# Side-chain changes in a nanobody against a DUF192 protein

The target is a DUF192 domain-containing protein from Alphaproteobacteria.

Target sequence: MINSYKIVYKRKNNMHLKIINFFFYLFLIHLNVNVLNASNIIYGAVELKKSNTFLKVEIADTIEKRRKGLMFRKFLDKEKGMLFVLPSEDLASVWMKNTLFSLDIIFISKDKLIVDFIEKTIPLSEKIYTTKKNIKYILEVNSGLIESLKIRLGDEINIEY

Starting nanobody, the first template (numbered sequentially along the chain): QVQLQESGGGVVGPGGSLRLACAFSGRGVSTFIFAWFRQTPGEERDFVAAINGKGDSTSYGDFVEGRFTITRDNAKNTVNLQMNFLKPEDTADYYCAAIDPPGRVGTEFYWGQGTQVTVSS

Structure prediction before any mutation:
């Protein structure tokens, strides 16, 4: 194994590799200039207090982050999720458009109580869910977590971000 | 630029019917999600019904129990709520809402001024 890497590394096409790397670098600079408004990813933590379960969550706290959500992602890593933070406690709408895997979606009040949820959403579905109550946060996780952790309405969570 | 105006509220006896209308205007509103909410004094708004831009997906609050139907007509720029078998508990201010089509999560709601529905015994 190591000898295979050394043989490949010893291949002396340095001029061609340097030219390819240089053009790739120029390509990245042009992308950077023309499309640079990529949001910095901010992480936080959520504790599901009843089960003493901790999730590392990506924070969606701007309009653009909330609109994108988990669209086009191939998977969520185990024990990870996304926490949507609304500007104020209010109504929200959600759907699975452009979302390639099933989610459990958990709706959370400003007092950090679970007030509603959707289990095992259908990938790519354009069915609209409009929240019935004012909420402050939406937690999205891999499907099956609500069932496995016996999550119920009124459960408390902790949020750090 | 989004403008919503509700109409069709009024007073009706129990078991009666009313048809609420929401006239909408504004740039791009034909693709918006529309919803009806209701509110009694001292209560939070309660979800009644929603319809997507194409008009082919609807949802209803549990208390509706098949009695209400939401429809939209993009040619006339209206959303309607047909309310049948009305009960005194349906007495409320009814609000039309427009929701700019979300990506994954939408939080930009535009509200009308409301129309009163009273079901008197």
């Amino acid at each position: 194994m190591i000898n295979s890497y050394k043989i490949v590394y010893k291949r002396k096409n340095n001029m061609h590799l340097k030219i390819i790397n240089f053009f790739f670098y120029l390509f990245l600079i042009h992308l950077n200039v023309n499309v640079l408004n990529a949001s910095n990813i901010i992480y936080g933590a959520v504790e599901l207090k009843k089960s003493n379960t901790f999730l590392k969550v990506e924070i969606a706290d701007t309009i653009e982050k909330r609109r994108k959500g988990l669209m086009f992602r191939k998977f969520l890593d185990k024990e990870k999720g996304m926490l949507f933070v609304l500007p104020s406690e209010d109504l929200a709408s959600v759907w699975m458009k452009n979302t390639l895997f099933s989610l459990d979606i958990i709706f959370i009040s400003k007092d950090k109580l679970i007030v509603d949820f959707i289990e095992k959403t259908i990938p790519l579905s354009e069915k609209i869910y409009t929240t019935k109550k004012n909420i402050k946060y939406i937690l999205e996780v891999n499907s099956g977590l609500i069932e496995s952790l016996k999550i119920r309405l009124g459960d408390e969570i902790n949020i750090e971000y | 630029q989004v403008q919503l105006q509700e109409s069709g509220g009024g007073v009706v006896g129990p078991g009666g019917s009313l048809r609420l209308a929401c006239a909408f205007s504004g740039r791009g509103v034909s693709t918006f999600i529309f919803a009806w909410f209701r509110q009694t004094p001292g209560e939070e708004r309660d979800f009644v019904a929603a319809i997507n831009g194409k008009g082919d997906s609807t949802s209803y609050g549990d208390f509706v129990e098949g009695r209400f139907t939401i429809t939209r007509d993009n040619a006339k720029n209206t959303v309607n709520l047909q309310m049948n078998f009305l009960k005194p508990e349906d007495t409320a201010d009814y609000y039309c809402a427009a929701i700019d089509p979300p990506g994954r999560v939408g939080t930009e709601f535009y509200w009308g001024q409301g129309t009163q529905v009273t079901v008197s015994s």

All structures and binding effects described here are computed predictions, not measurements.

## Arg104→Trp

Arg104→Trp, in the binder's CDR3 loop, ranks far worse than the template. The arginine forms a salt bridge with target Glu140, hydrogen-bonds to Thr99 and lies against Lys68, Gly69 and Met71, while its backbone pairs with those of Arg67 and Trp95. The variant cannot be placed reliably on the target, plausibly because an uncharged ring cannot reproduce this polar network.

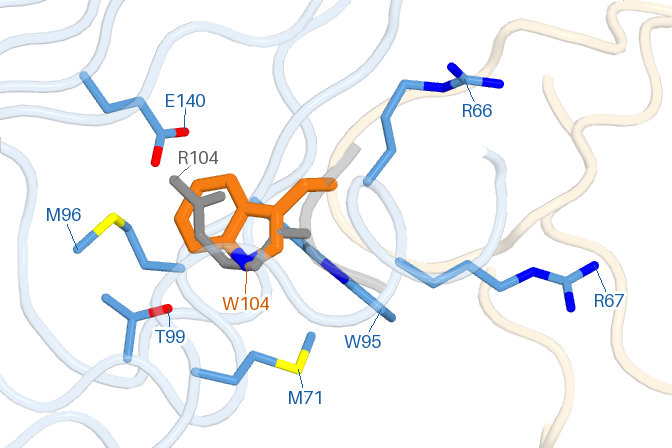
Arg104→Trp, with the old side chain in gray, the new one in orange and target residues, including Trp95, Thr99 and Glu140, in blue. Each close-up shows one of several predicted models, with close polar atoms joined by dashes; some don't hold up in repeat predictions, and the text doesn't count them.

## Ala50→Phe + Gly103→Thr

Ala50→Phe + Gly103→Thr is predicted to be strongly deleterious. In the template, Ala50 of CDR2 grazes target Thr130, and the backbone of Gly103 in CDR3 hydrogen-bonds to target Trp95. No dependable complex emerges for the variant. Added bulk or lost glycine flexibility could be responsible, but the two changes cannot be separated.

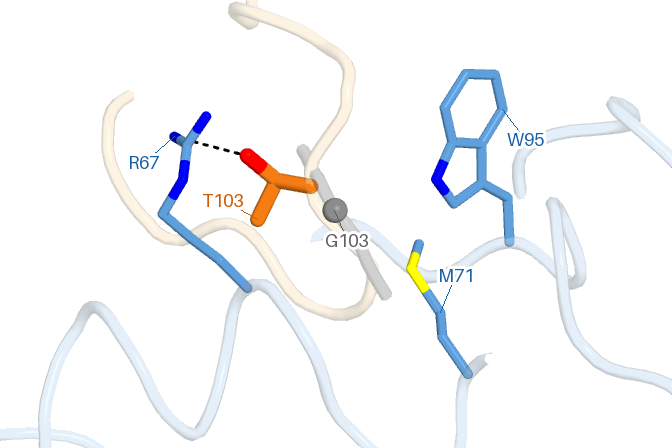
Gly103→Thr beside target Arg67, Met71 and Trp95.

## Asp100→Leu + Val105→Tyr

The CDR3 pair Asp100→Leu + Val105→Tyr is heavily disfavored by the calculation. Asp100 has only marginal contact with target Arg67, whereas Val105 nestles against target Arg66, Phe84, Val94 and Ile138. Tyrosine may be too large for this mostly hydrophobic site, although the variant's placement is uncertain and the leucine may also contribute.

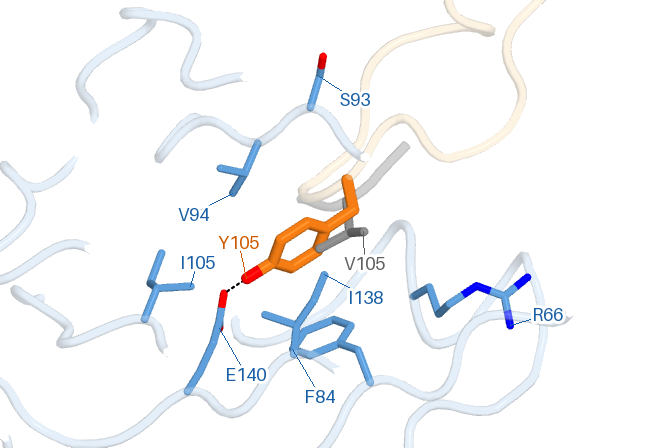
Val105→Tyr among target Arg66, Phe84, Val94 and Ile138.

## Ile33→Tyr

In CDR1, Ile33→Tyr is predicted to be neutral. Isoleucine rests on target Ile128; tyrosine keeps that contact and also reaches target Trp95, against which binder Arg104 now packs as well. The added contact brings no evident advantage, and the template keeps its isoleucine.

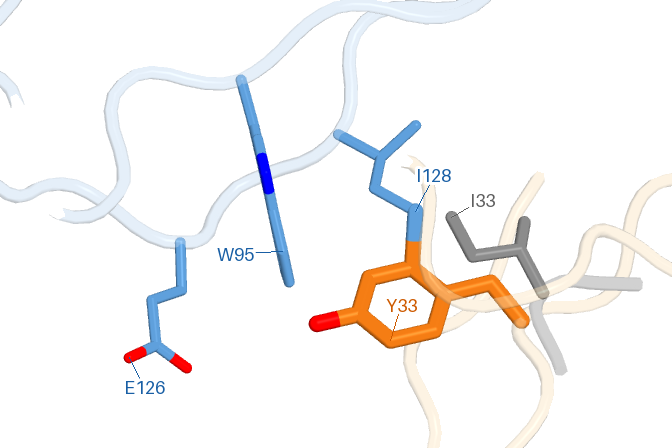
Ile33→Tyr with target Trp95, Glu126 and Ile128.

## Arg104→Pro

With Arg104→Pro, the nanobody is predicted to bind much more weakly. Its bound arrangement is unresolved, but chemistry suggests two costs. Proline has no charge to offer target Glu140, and it lacks an amide hydrogen, which could disrupt the backbone pairing that arginine makes with target Arg67 and Trp95.

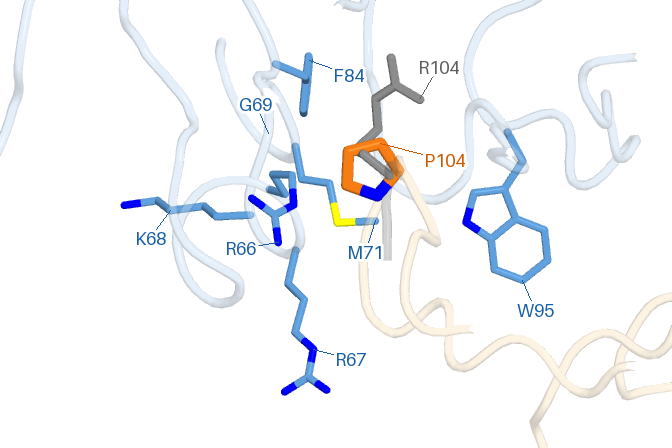
Arg104→Pro near target Arg67, Met71 and Trp95.

## Ile33→Met + Asn52→Gln

Ile33→Met + Asn52→Gln, spanning CDR1 and CDR2, is inferior by the score. Both original residues lean on target Ile128. Their longer, more flexible replacements may fit that surface less well, but the model is too uncertain to show new contacts, and neither change can be blamed alone.

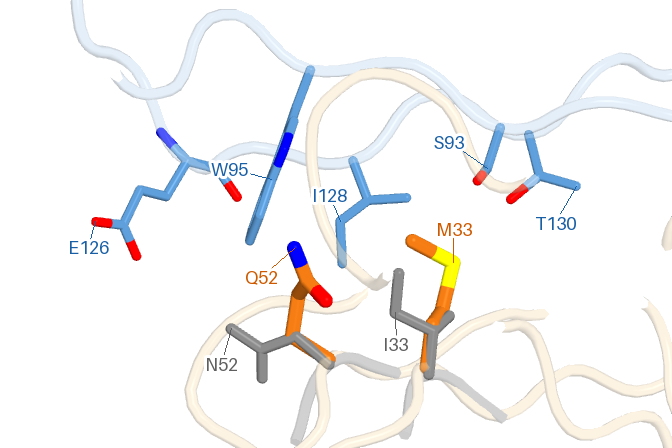
Ile33→Met + Asn52→Gln laid onto the template's pose, with target Trp95, Glu126 and Ile128.

## Phe109→Arg

The calculation strongly disfavors Phe109→Arg in CDR3. The phenylalanine ring covers target Leu91, Ala92 and Thr130, a largely nonpolar patch. The variant finds no convincing position on the target, perhaps because this patch offers little compensation for stripping water from a charged group.

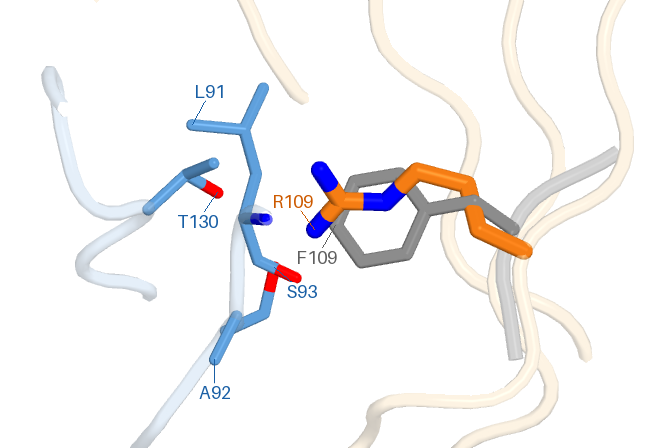
Phe109→Arg beside target Leu91, Ala92 and Thr130.

## Pro102→Val

Pro102→Val, also in CDR3, ranks worse, so the starting sequence remains the template. Proline lies against target Trp95 and hydrogen-bonds to it through the backbone. Its ring may help shape the loop in this template, but without a reliable model of the variant the cause stays open.

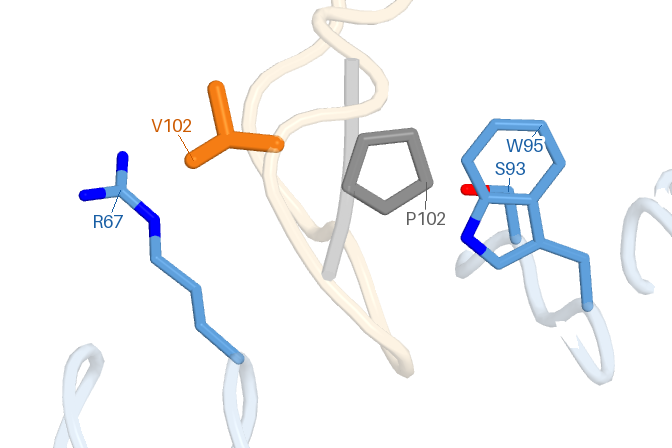
Pro102→Val with target Arg67, Ser93 and Trp95.

## Arg104→Glu

The charge reversal Arg104→Glu is far inferior by the score. No trustworthy complex is obtained. The change would put a carboxylate where arginine pairs with target Glu140, so a lost salt bridge, possibly compounded by repulsion, is a likely explanation.

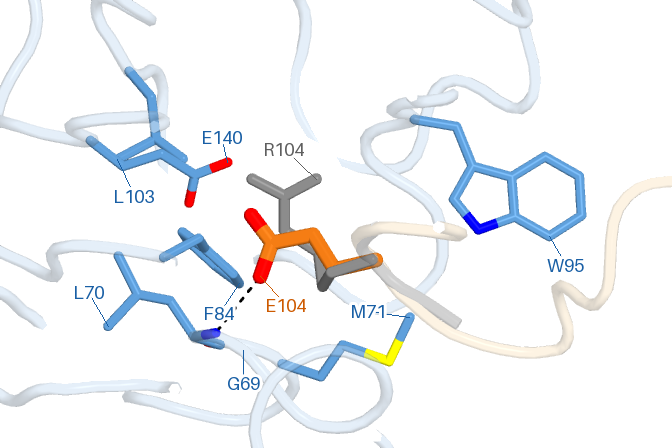
Arg104→Glu among target Met71, Phe84, Trp95 and Glu140.

## Ser57→Ala + Gly106→Phe

Ser57→Ala + Gly106→Phe is predicted to bind more tightly and becomes the template. In CDR3, Phe106 preserves glycine's backbone pairing with target Ser93 and adds packing against Ser93, Val94 and Trp95. In CDR2, Ser57 only brushes target Lys127 and Ile128, whereas alanine sits against Glu126.

Neighboring contacts shift too. Binder Pro101 takes up packing on target Trp95 as Pro102 gives it up, binder Thr107 reaches target Ala92, and binder Val105 loses its packing on target Arg66. The surface covered by the new ring is an attractive explanation, but the gain belongs to the pair.

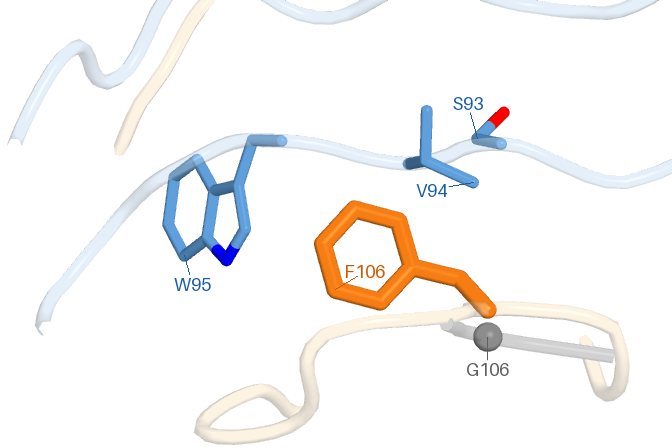
Gly106→Phe alongside target Ser93, Val94 and Trp95.

## Ile33→Asn

Ile33→Asn is favored by the calculation and is carried forward. In this template, isoleucine touches target Trp95 and Ile128, and asparagine touches the same residues. The side chain becomes more polar, but no new hydrogen bond to the target appears, so the contacts do not explain the gain.

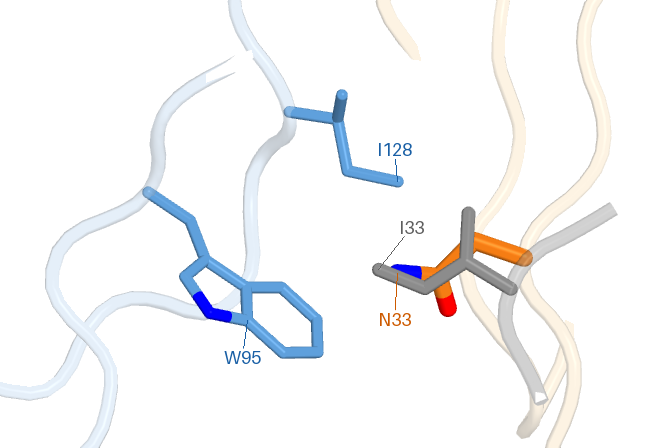
Ile33→Asn next to target Trp95 and Ile128.

## Arg104→Trp with Asn33, Ala57 and Phe106 present

On the updated template, Arg104→Trp ranks far worse. This time the indole can be located, lying against target Met71, Phe84, Val94, Ile105 and Ile138 and hydrogen-bonding to Glu140. However, the salt bridge, the hydrogen bond to target Thr99 and the backbone-to-backbone bond with Trp95 are gone. Broader hydrophobic contact apparently cannot repay those losses.

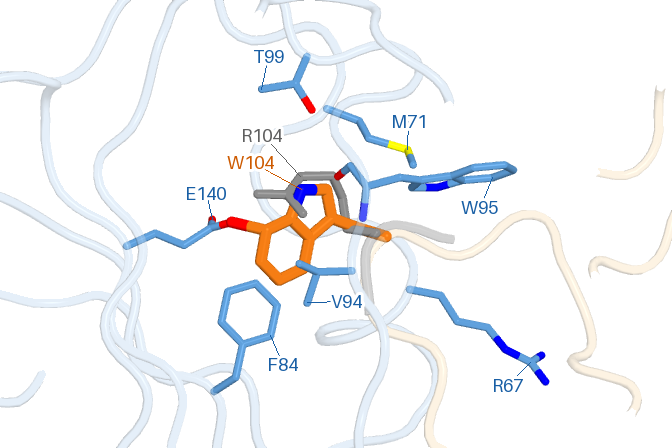
Arg104→Trp amid target Met71, Phe84, Val94, Thr99 and Glu140.

## Asn52→Lys

Asn52→Lys, in CDR2, is predicted to be highly deleterious. The template's asparagine hydrogen-bonds to target Glu126. Lysine might seem a natural partner for that acid, yet the variant has no well-defined binding mode. The site may need a short side chain, which would also fit the poorer ranking of the earlier variant containing Gln52.

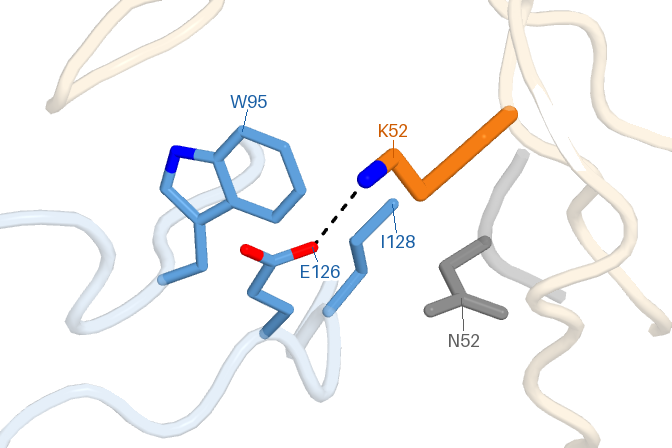
Asn52→Lys near target Trp95, Glu126 and Ile128.

## Pro102→Ile

Pro102→Ile ranks better and joins the template. Proline, which is again touching target Trp95 at this stage, gives way to a side chain that rests on target Arg67, in a helix. Binder Arg104 loses its packing on target Lys68 and Gly69, as does binder Thr107 on target Ala92.

Isoleucine may suit the aliphatic stretch of Arg67. The similar valine ranks worse on the starting template, so the difference could lie in isoleucine's longer reach or in the intervening changes.

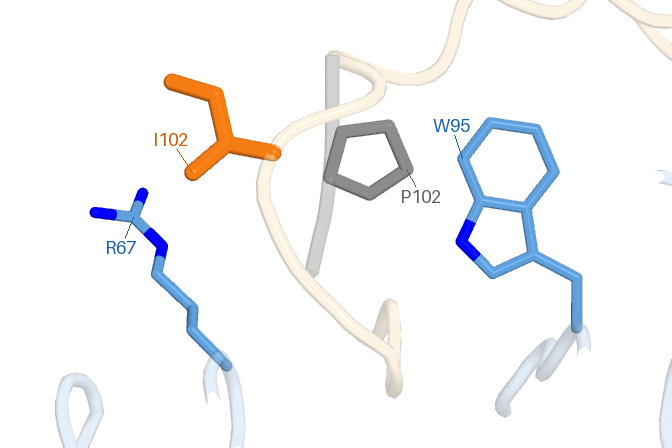
Pro102→Ile with target Arg67 and Trp95.

## Asn33→Ile + Arg104→Trp

The variant Asn33→Ile + Arg104→Trp is predicted to bind far more weakly and is not kept. Either residue at position 33 touches target Trp95 and Ile128. Trp104 retains backbone pairing with target Arg67 and Trp95 and gains packing that includes Phe84 and Val94, but forfeits the Thr99 hydrogen bond and Glu140 salt bridge.

In CDR2, Lys54 loses its salt bridge to target Glu126 and Ser59 its contact with target Lys127, although binder Asp56 also escapes the like charge of Glu126. Earlier variants suggest that both changes cost something, with the loss of arginine probably mattering more.

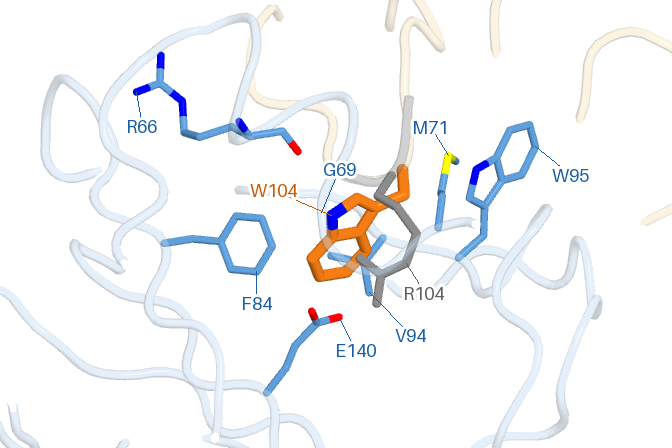
Arg104→Trp among target Met71, Phe84, Val94, Trp95 and Glu140.

## The resulting design

The best design carries Ile33→Asn + Ser57→Ala + Pro102→Ile + Gly106→Phe. It ranks far better than the starting nanobody, and its interface is predicted with confidence.

Final sequence: QVQLQESGGGVVGPGGSLRLACAFSGRGVSTFNFAWFRQTPGEERDFVAAINGKGDATSYGDFVEGRFTITRDNAKNTVNLQMNFLKPEDTADYYCAAIDPIGRVFTEFYWGQGTQVTVSS

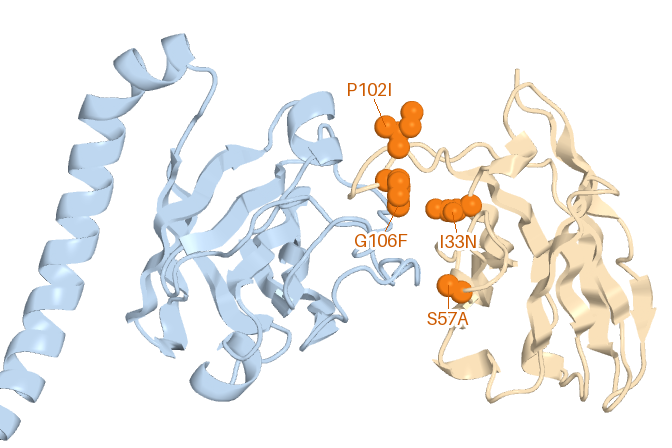
The whole final complex, with the target in pale blue, the binder in pale orange and the side chains that differ from the start as orange spheres.

## What the target wants from a binder

The predictions favor an interface centered on CDR3, whose backbone hydrogen-bonds to target Arg67, Ser93 and Trp95. The clearest preference is for arginine at binder position 104, engaging target Glu140 and Thr99. Hydrophobic binder residues surround it: Ile102 against target Arg67, a compact Val105 against Phe84, Val94 and Ile138, Phe106 over Ser93 and Trp95, and Phe109 on Ala92. The evidence for positions 105 and 106 comes only from paired changes.

Outside CDR3, the calculation favors modest side chains on the binder: Asn33 beside target Trp95 and Ile128, Asn52 hydrogen-bonded to target Glu126, and Ala57, tested only together with Phe106.

The predictions argue against tryptophan, proline or glutamate at 104, arginine at 109 and lysine at 52. Less directly, they also discourage added bulk at 50, 103 and 105. Neither extra contact nor a seemingly complementary charge is enough to improve predicted binding, and the favored designs preserve the polar network around Arg104 while adjusting the packing beside it.